# Reading a Minibinder Interface on Kangiella Cytochrome c

The binder covered a largely helical patch of a class II cytochrome c from Kangiella. Methionine and leucine side chains made part of this surface oily, while serine, threonine and lysine added polar groups and glycines left the backbone accessible.

Target sequence: MNKRNLATTIKTLLLSVTIGLSSIPLQLNAAETQVDEKSDAEPMALRLIMQDLELNMQRIASAIIREDLAAVAELAPLVADHEQPPMTEKMRILSFMGTEAGTFKSLDGVTHDTAMMLKEVAEKNDGDAVIKTYADLLQSCVACHQKFKQPFVNHFYR

Starting minibinder, 70 residues long: DDDRRERKLRRLERYFRRAREAIKSGKSPSEEIEKIYELFADAPKDFDEDDLEEIYEEMVELHEEVKKAQ

Computed backbone of the complex, before any changes:
């Protein structure tokens, strides 16, 4: 309970940040209402995790452009070891994935391994390898999204 | 409580076994798989973290077995 509630706590803190933009309380209510009405299940922590991953990918690209390979090495583990959803959400995802569960897990593993390689080549100050590895990392994100994103959105947010 | 957890774990073991026997017999394990998900969804709080992780990994394996049998 305590360790798994970290993902829930982060989701709550993110909602608190959006409430800080007091001019948009209706959007927060509409999102909660729409998710609750279209889904009989808890809101998906995976969405917030993917937003965090996108931010870190942007930060890595910026570091590469600046030739700041130390920053690349510091940021890459945040992609490799991203937060996991709570187990109840992982089981909901698994139920939906069915026989594609192994493919989903394999694609997540490619992203992990590629991000760890990015850390390694950045630590070696190999700028050309950093650029190539980042492209592979980006491709791994898109490969998973190309296969699963639209069916996932249709099922959990319809 | 602990007795309820043990009963549910034994039911899960039976459903996993029946699903695998269906696969071996060339039959669909879909009914057993559905019952596993229903048992978990009914009261996930009855399981501790180690139970949930083990159930998750065994479900991943079972789905792979179904895919291979297709």
């Amino acid at each position: 309970m305590n360790k798994r509630n970290l993902a829930t706590t982060i989701k709550t803190l993110l909602l608190s940040v959006t409430i800080g933009l007091s001019s948009i309380p209706l959007q927060l209510n509409a999102a909660e209402t729409q998710v609750d009405e279209k889904s009989d299940a808890e809101p998906m922590a995976l969405r917030l995790i993917m937003q965090d991953l996108e931010l870190n990918m942007q930060r890595i690209a910026s570091a590469i452009i600046r030739e700041d390979l130390a920053a690349v090495a510091e940021l890459a583990p945040l992609v490799a070891d991203h937060e996991q959803p709570p187990m109840t959400e992982k089981m909901r995802i698994l139920s939906f994935m069915g026989t594609e569960a192994g493919t989903f897990k394999s694609l997540d593993g490619v992203t992990h391994d590629t991000a760890m390689m990015l850390k390694e080549v950045a630590e070696k100050n190999d700028g050309d390898a950093v650029i190539k590895t980042y492209a592979d990392l980006l491709q791994s994100c898109v490969a998973c999204h190309q296969k699963f994103k639209q069916p996932f959105v249709n099922h959990f947010y319809r | 409580d602990d007795d309820r957890r043990e009963r549910k774990l034994r039911r899960l073991e039976r459903y996993f076994r029946r699903a695998r026997e269906a696969i071996k017999s060339g039959k669909s394990p879909s009914e057993e798989i559905e019952k596993i998900y229903e048992l978990f969804a009914d009261a996930p709080k009855d399981f501790d973290e180690d139970d949930l992780e083990e159930i998750y990994e065994e479900m991943v394996e079972l789905h792979e077995e179904v895919k291979k049998a297709q």

At the start, Tyr37 and Phe40 on the binder's second helix lay against the target stretch from Thr88 to Ser95. The third helix supplied the remaining contacts, spanning target Met87 to Lys105. All structures and binding outcomes here were computed, and none was checked by experiment. Each design was made from the best one so far, called the reference.

## 1. Y37E

Binder Tyr37, in helix 2, rested on target Met91, Leu94 and Ser95 and hydrogen-bonded to the Leu94 backbone. The edit replaced it with glutamate. Benchmarked against the reference, the Y37E variant ranked lower for predicted binding. It could not be placed reliably on the target, perhaps because a carboxylate was a poor substitute for a ring on this oily surface.

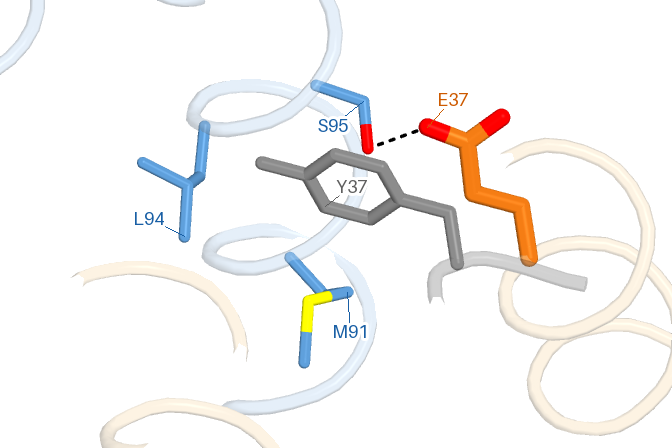
Y37E is shown with the old side chain in gray, the new one in orange, and target Met91, Leu94 and Ser95 in blue. Here and below, any dashes link polar atoms that lie close in one sampled model; some don't hold up in repeat predictions, and the text doesn't count them.

## 2. E49Q

Binder Glu49, in helix 3, had no lasting contact with the target and became glutamine. The complex with the E49Q variant was predicted to hold about as tightly as the reference. Gln49 grazed target Met87, while binder Tyr37 stopped packing against target Leu94 and binder His63 lost its hydrogen bond to the target Gly98 backbone. These changes apparently mattered little overall, and the edit was not kept.

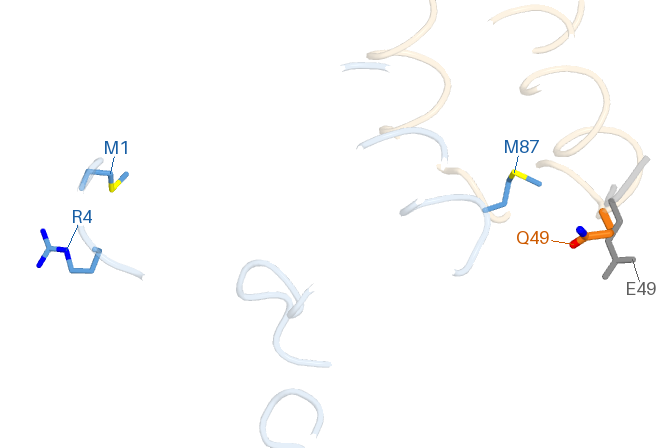
E49Q is shown with target Met1, Arg4 and Met87.

## 3. V60F

Binder Val60, in helix 3, touched only target Leu94 and was enlarged to phenylalanine. The V60F variant was predicted to engage the target far more strongly than the reference did, and it became the new reference.

Phe60 kept the Leu94 contact and also reached target Ala101, Gly102 and Lys105. The ring probably filled space beside the small alanine and glycine that valine could not span. The binder shifted, costing its Tyr37 both the packing and the hydrogen bond with target Leu94, and its His63 the bond to target Gly98. The broader packing seemed to outweigh these losses.

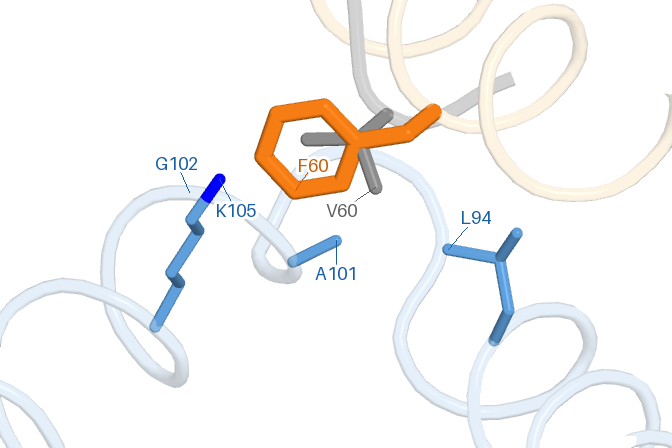
V60F is shown with target Leu94, Ala101, Gly102 and Lys105.

## 4. E64Q

Binder Glu64, in helix 3, hydrogen-bonded to the backbone of target Gly102 and was changed to its amide, glutamine. Against the reference, the E64Q variant ranked about equally for predicted binding. The pose moved, but Gln64 made a bond to the same backbone, suggesting that the charge was dispensable. Glu64 stayed.

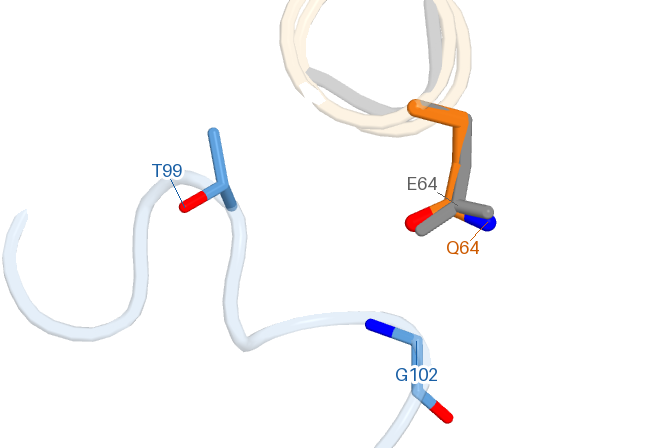
E64Q is shown with target Thr99 and Gly102, with the old binder overlaid on the new pose.

## 5. Y37T

Binder Tyr37, now lying against target Met91 and Ser95, was shortened to threonine. The modelled complex with the Y37T variant was far less tight than the reference. The binder shifted, and Thr37 only brushed Ser95. Threonine offered a hydroxyl but presumably lacked the reach to cover Met91.

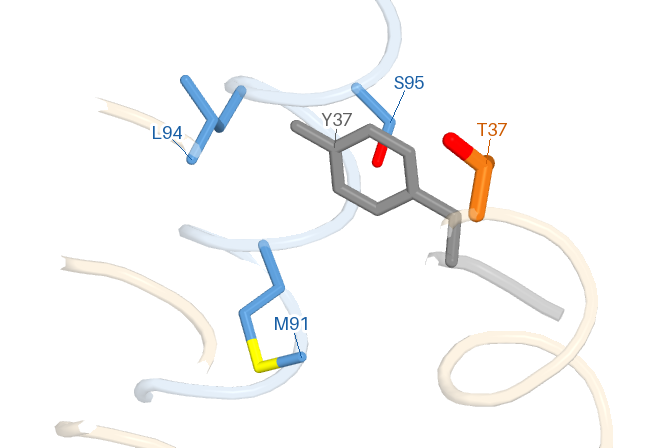
Y37T is shown beside target Met91, Leu94 and Ser95.

## 6. F60Q

Glutamine replaced binder Phe60, which covered target Leu94, Ala101, Gly102 and Lys105. The F60Q variant was predicted to engage the target far less strongly than the reference did. No dependable binding arrangement emerged. A flexible, polar side chain probably could not stand in for the broad nonpolar face of the ring.

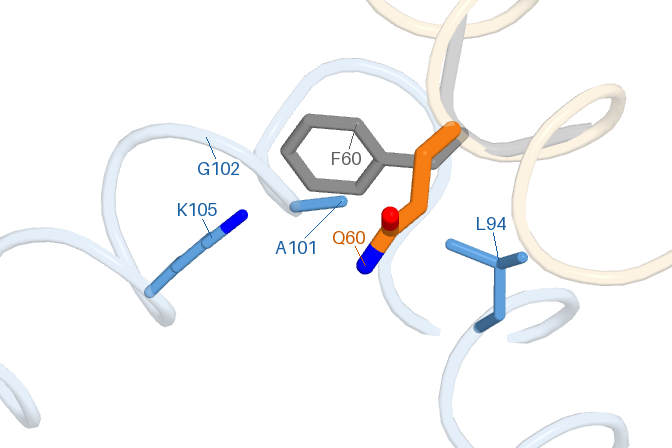
F60Q is overlaid on the earlier pose, with target Leu94, Ala101, Gly102 and Lys105.

## 7. P44L

Binder Pro44, a loop residue in faint contact with target Thr88, became leucine. Benchmarked against the reference, the P44L variant ranked far lower for computed binding, and its placement was uncertain. So slight a contact did not explain the drop. Proline restricts the backbone, so it may have shaped the loop between the two contacting helices.

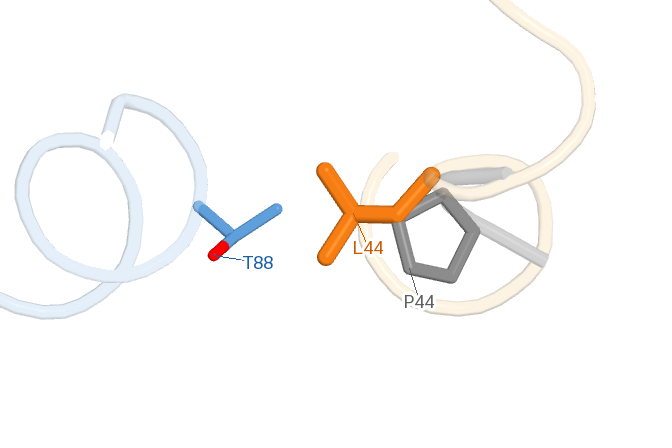
P44L is overlaid on the earlier pose, with target Thr88.

## 8. M59D

Binder Met59, in helix 3, lightly touched target Met91 and Leu94 and was changed to aspartate. The complex with the M59D variant was predicted to be much looser than the reference, with no well-defined pose. A charge beside two nonpolar residues may have been costly to strip of water, and aspartate also tends to weaken helices.

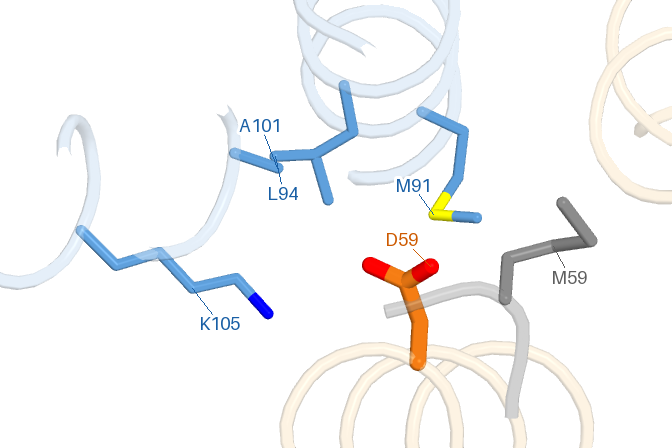
M59D is shown with target Met91, Leu94, Ala101 and Lys105.

## 9. Y37F

This edit removed just the hydroxyl from binder Tyr37, which lay on target Met91 and Ser95. In the prediction, the Y37F variant engaged the target far less strongly than the reference did, and it had no trustworthy pose. A ring alone was apparently insufficient. The hydroxyl may have had a polar role, although the packing contacts of the reference did not reveal one.

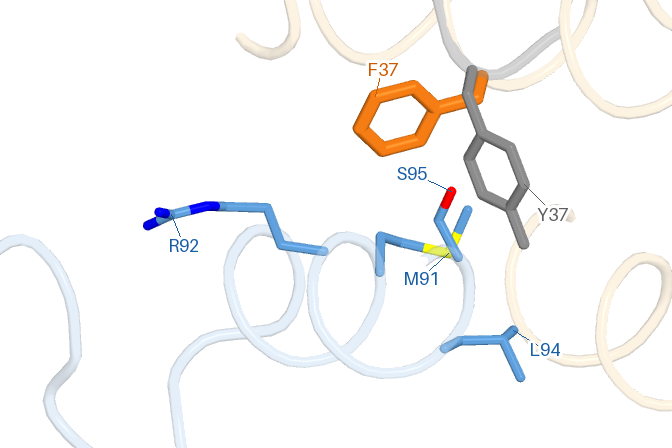
Y37F is shown with target Met91, Arg92, Leu94 and Ser95.

## 10. F60N

Binder Phe60, set against target Leu94, Ala101, Gly102 and Lys105, became asparagine. Compared with the reference, the F60N variant ranked far lower for predicted binding. Its position on the target was unresolved. Together with valine and glutamine, asparagine pointed to a need for both bulk and nonpolar character here.

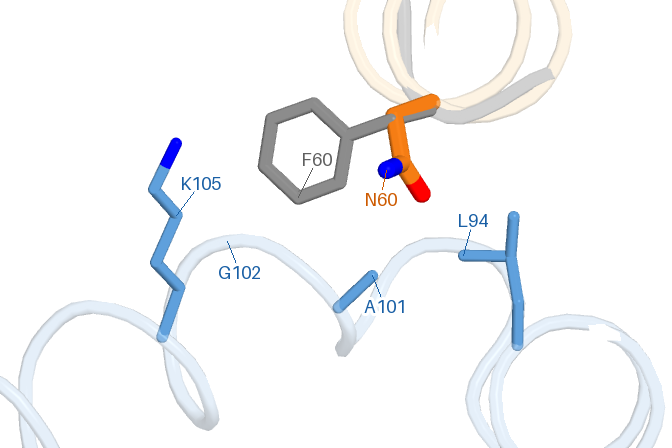
F60N is overlaid on the earlier pose, with target Leu94, Ala101, Gly102 and Lys105.

## 11. E53K

Binder Glu53, in helix 3, leaned on target Met87, and lysine reversed its charge. The complex with the E53K variant was expected to hold far less tightly than the reference. It gave no reliable pose. Contact with an uncharged methionine did not account for this, though the reversal might have upset the surrounding charge balance.

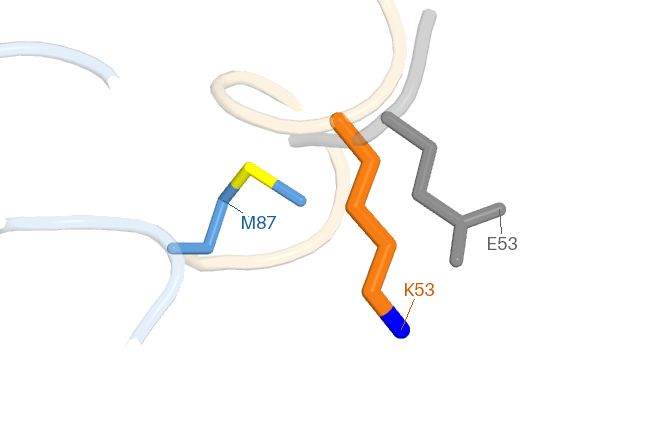
E53K is shown with target Met87.

## 12. H63R

Binder His63, in helix 3, sat against target Leu94 and Gly98 and was exchanged for arginine. The H63R variant was predicted to engage the target much more weakly than the reference did. No convincing arrangement was found. The compact ring may have fitted close to the target backbone in a way that a long, charged side chain could not.

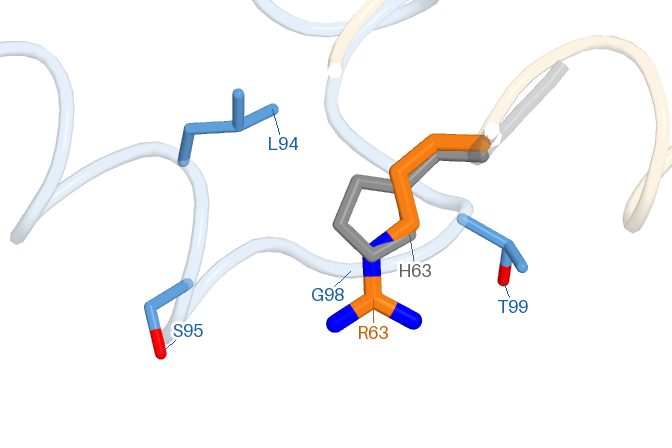
H63R is shown with target Leu94, Ser95, Gly98 and Thr99.

## 13. E64Y

Tyrosine replaced binder Glu64, the hydrogen-bond partner of the target Gly102 backbone. Benchmarked against the reference, the E64Y variant ranked lower for predicted binding. Tyr64 made no persistent contact, and in the shifted pose binder Lys67 gained a salt bridge to target Glu100. That pairing apparently did not repay the loss of a bond that both glutamate and glutamine could make.

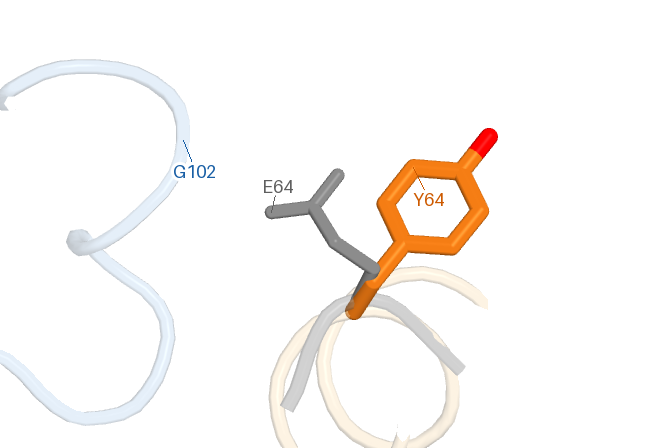
E64Y is shown with target Gly102.

## 14. Y37L

Binder Tyr37, in contact with target Met91 and Ser95, became leucine. The computed complex with the Y37L variant was far less tight than the reference, and its geometry was uncertain. Nonpolar character alone seemed inadequate. Like glutamate, threonine and phenylalanine, leucine lacked tyrosine's combination of ring and hydroxyl.

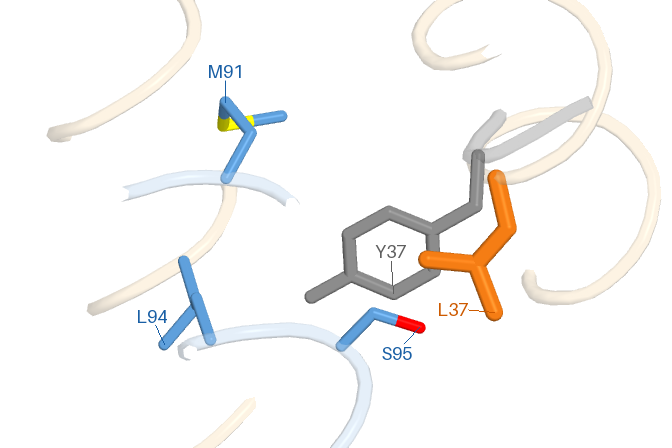
Y37L is overlaid on the earlier pose, with target Met91, Leu94 and Ser95.

## 15. K68A

Binder Lys68, near the end of helix 3, had no stable target contact and was trimmed to alanine. The K68A variant was predicted to engage the target about as strongly as the reference did. The pose moved, but Ala68 also found no steady partner, consistent with a position outside the interface. The edit was not carried forward.

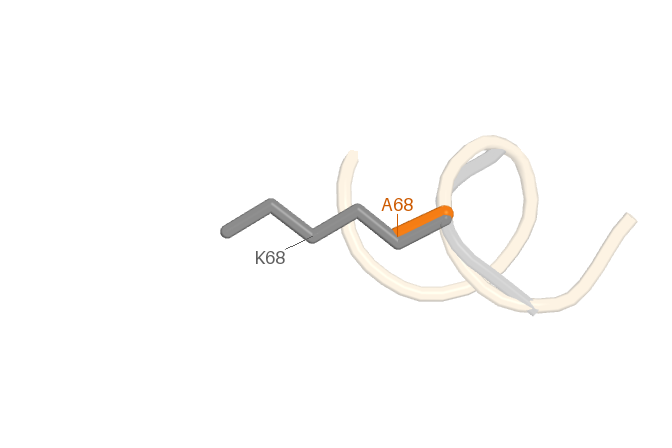
K68A is shown with the old binder overlaid on the new pose and no target residue near enough to draw.

## 16. L52K

Binder Leu52, in helix 3, rested against target Met87 and was changed to lysine. Against the reference, the L52K variant ranked higher for predicted binding and became the new reference.

Lys52 still lay on Met87, plausibly through the hydrocarbon part of its side chain, leaving the charged tip in water. The binder shifted, and its Pro44 now packed against target Thr88. The gain may have come from this reseating, since lysine itself found no new partner.

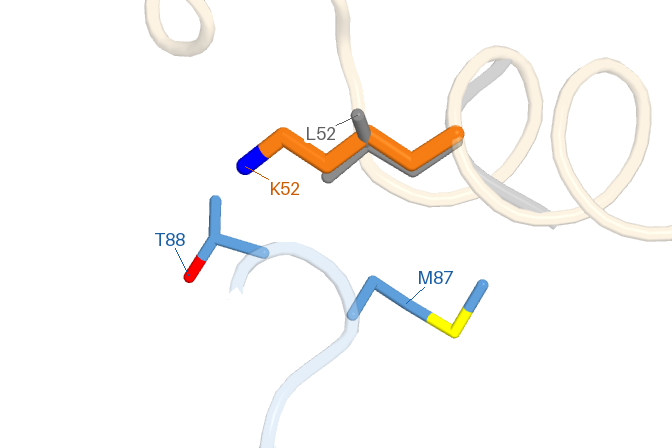
L52K is shown with target Met87 and Thr88, with the old binder overlaid on the new pose.

## 17. F40D

Binder Phe40, in helix 2, covered target Thr88 and Met91 and was replaced by aspartate. The complex with the F40D variant was predicted to hold far less tightly than the reference. It could not be positioned with confidence. The edit probably removed nonpolar cover from Met91 while putting a charge beside it, and Phe40 was retained.

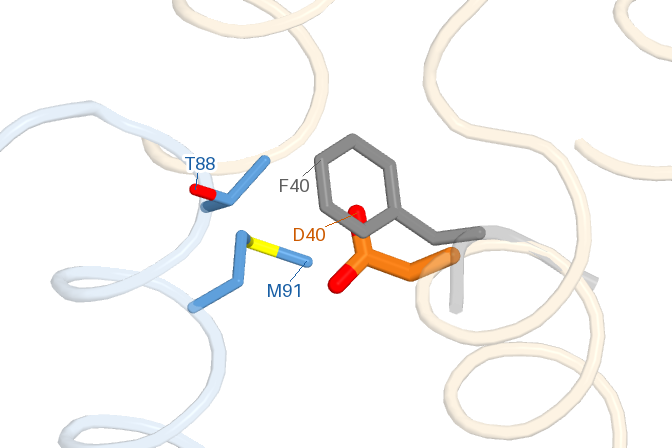
F40D is overlaid on the earlier pose, with target Thr88 and Met91.

## What the predictions favored

The best design was V60F+L52K. It ranked far above the start for predicted binding, and its interface was modelled with confidence.

Final sequence: DDDRRERKLRRLERYFRRAREAIKSGKSPSEEIEKIYELFADAPKDFDEDDKEEIYEEMFELHEEVKKAQ

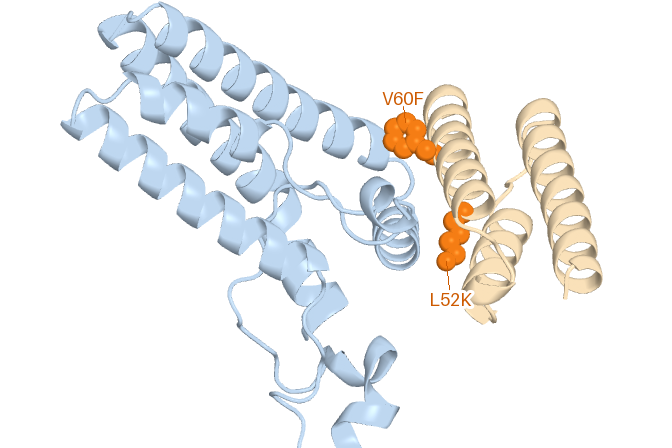
The final complex is shown with the target in pale blue, the binder in pale orange and the V60F+L52K side chains as orange spheres.

The predictions favored a binder that laid rings across the target's methionines and leucine. Binder Phe40 covered target Thr88 and Met91, and binder Phe60 spanned target Leu94, Ala101, Gly102 and Lys105. Binder Tyr56, never edited, lay on target Met87, Lys90, Met91 and Leu94. Binder position 37 preferred tyrosine to every replacement tried, and in the final model it packed against target Met91 and Ser95 and hydrogen-bonded to the Ser95 backbone.

Around this core, the favored binder had histidine at 63 against target Leu94 and Gly98, glutamate or glutamine at 64 to bond with the target Gly102 backbone, and lysine rather than leucine at 52 beside target Met87. Its Val66 and Lys67, both untested, rested on target Thr99, while positions 49 and 68 tolerated the edits tried.

The predictions argued against small or polar replacements for binder Phe60, acidic side chains at 37, 40 or 59, lysine at 53, arginine at 63 and tyrosine at 64. They also favored keeping binder Pro44 and Met59, where light contact with the target did not mean that the residue was free to change.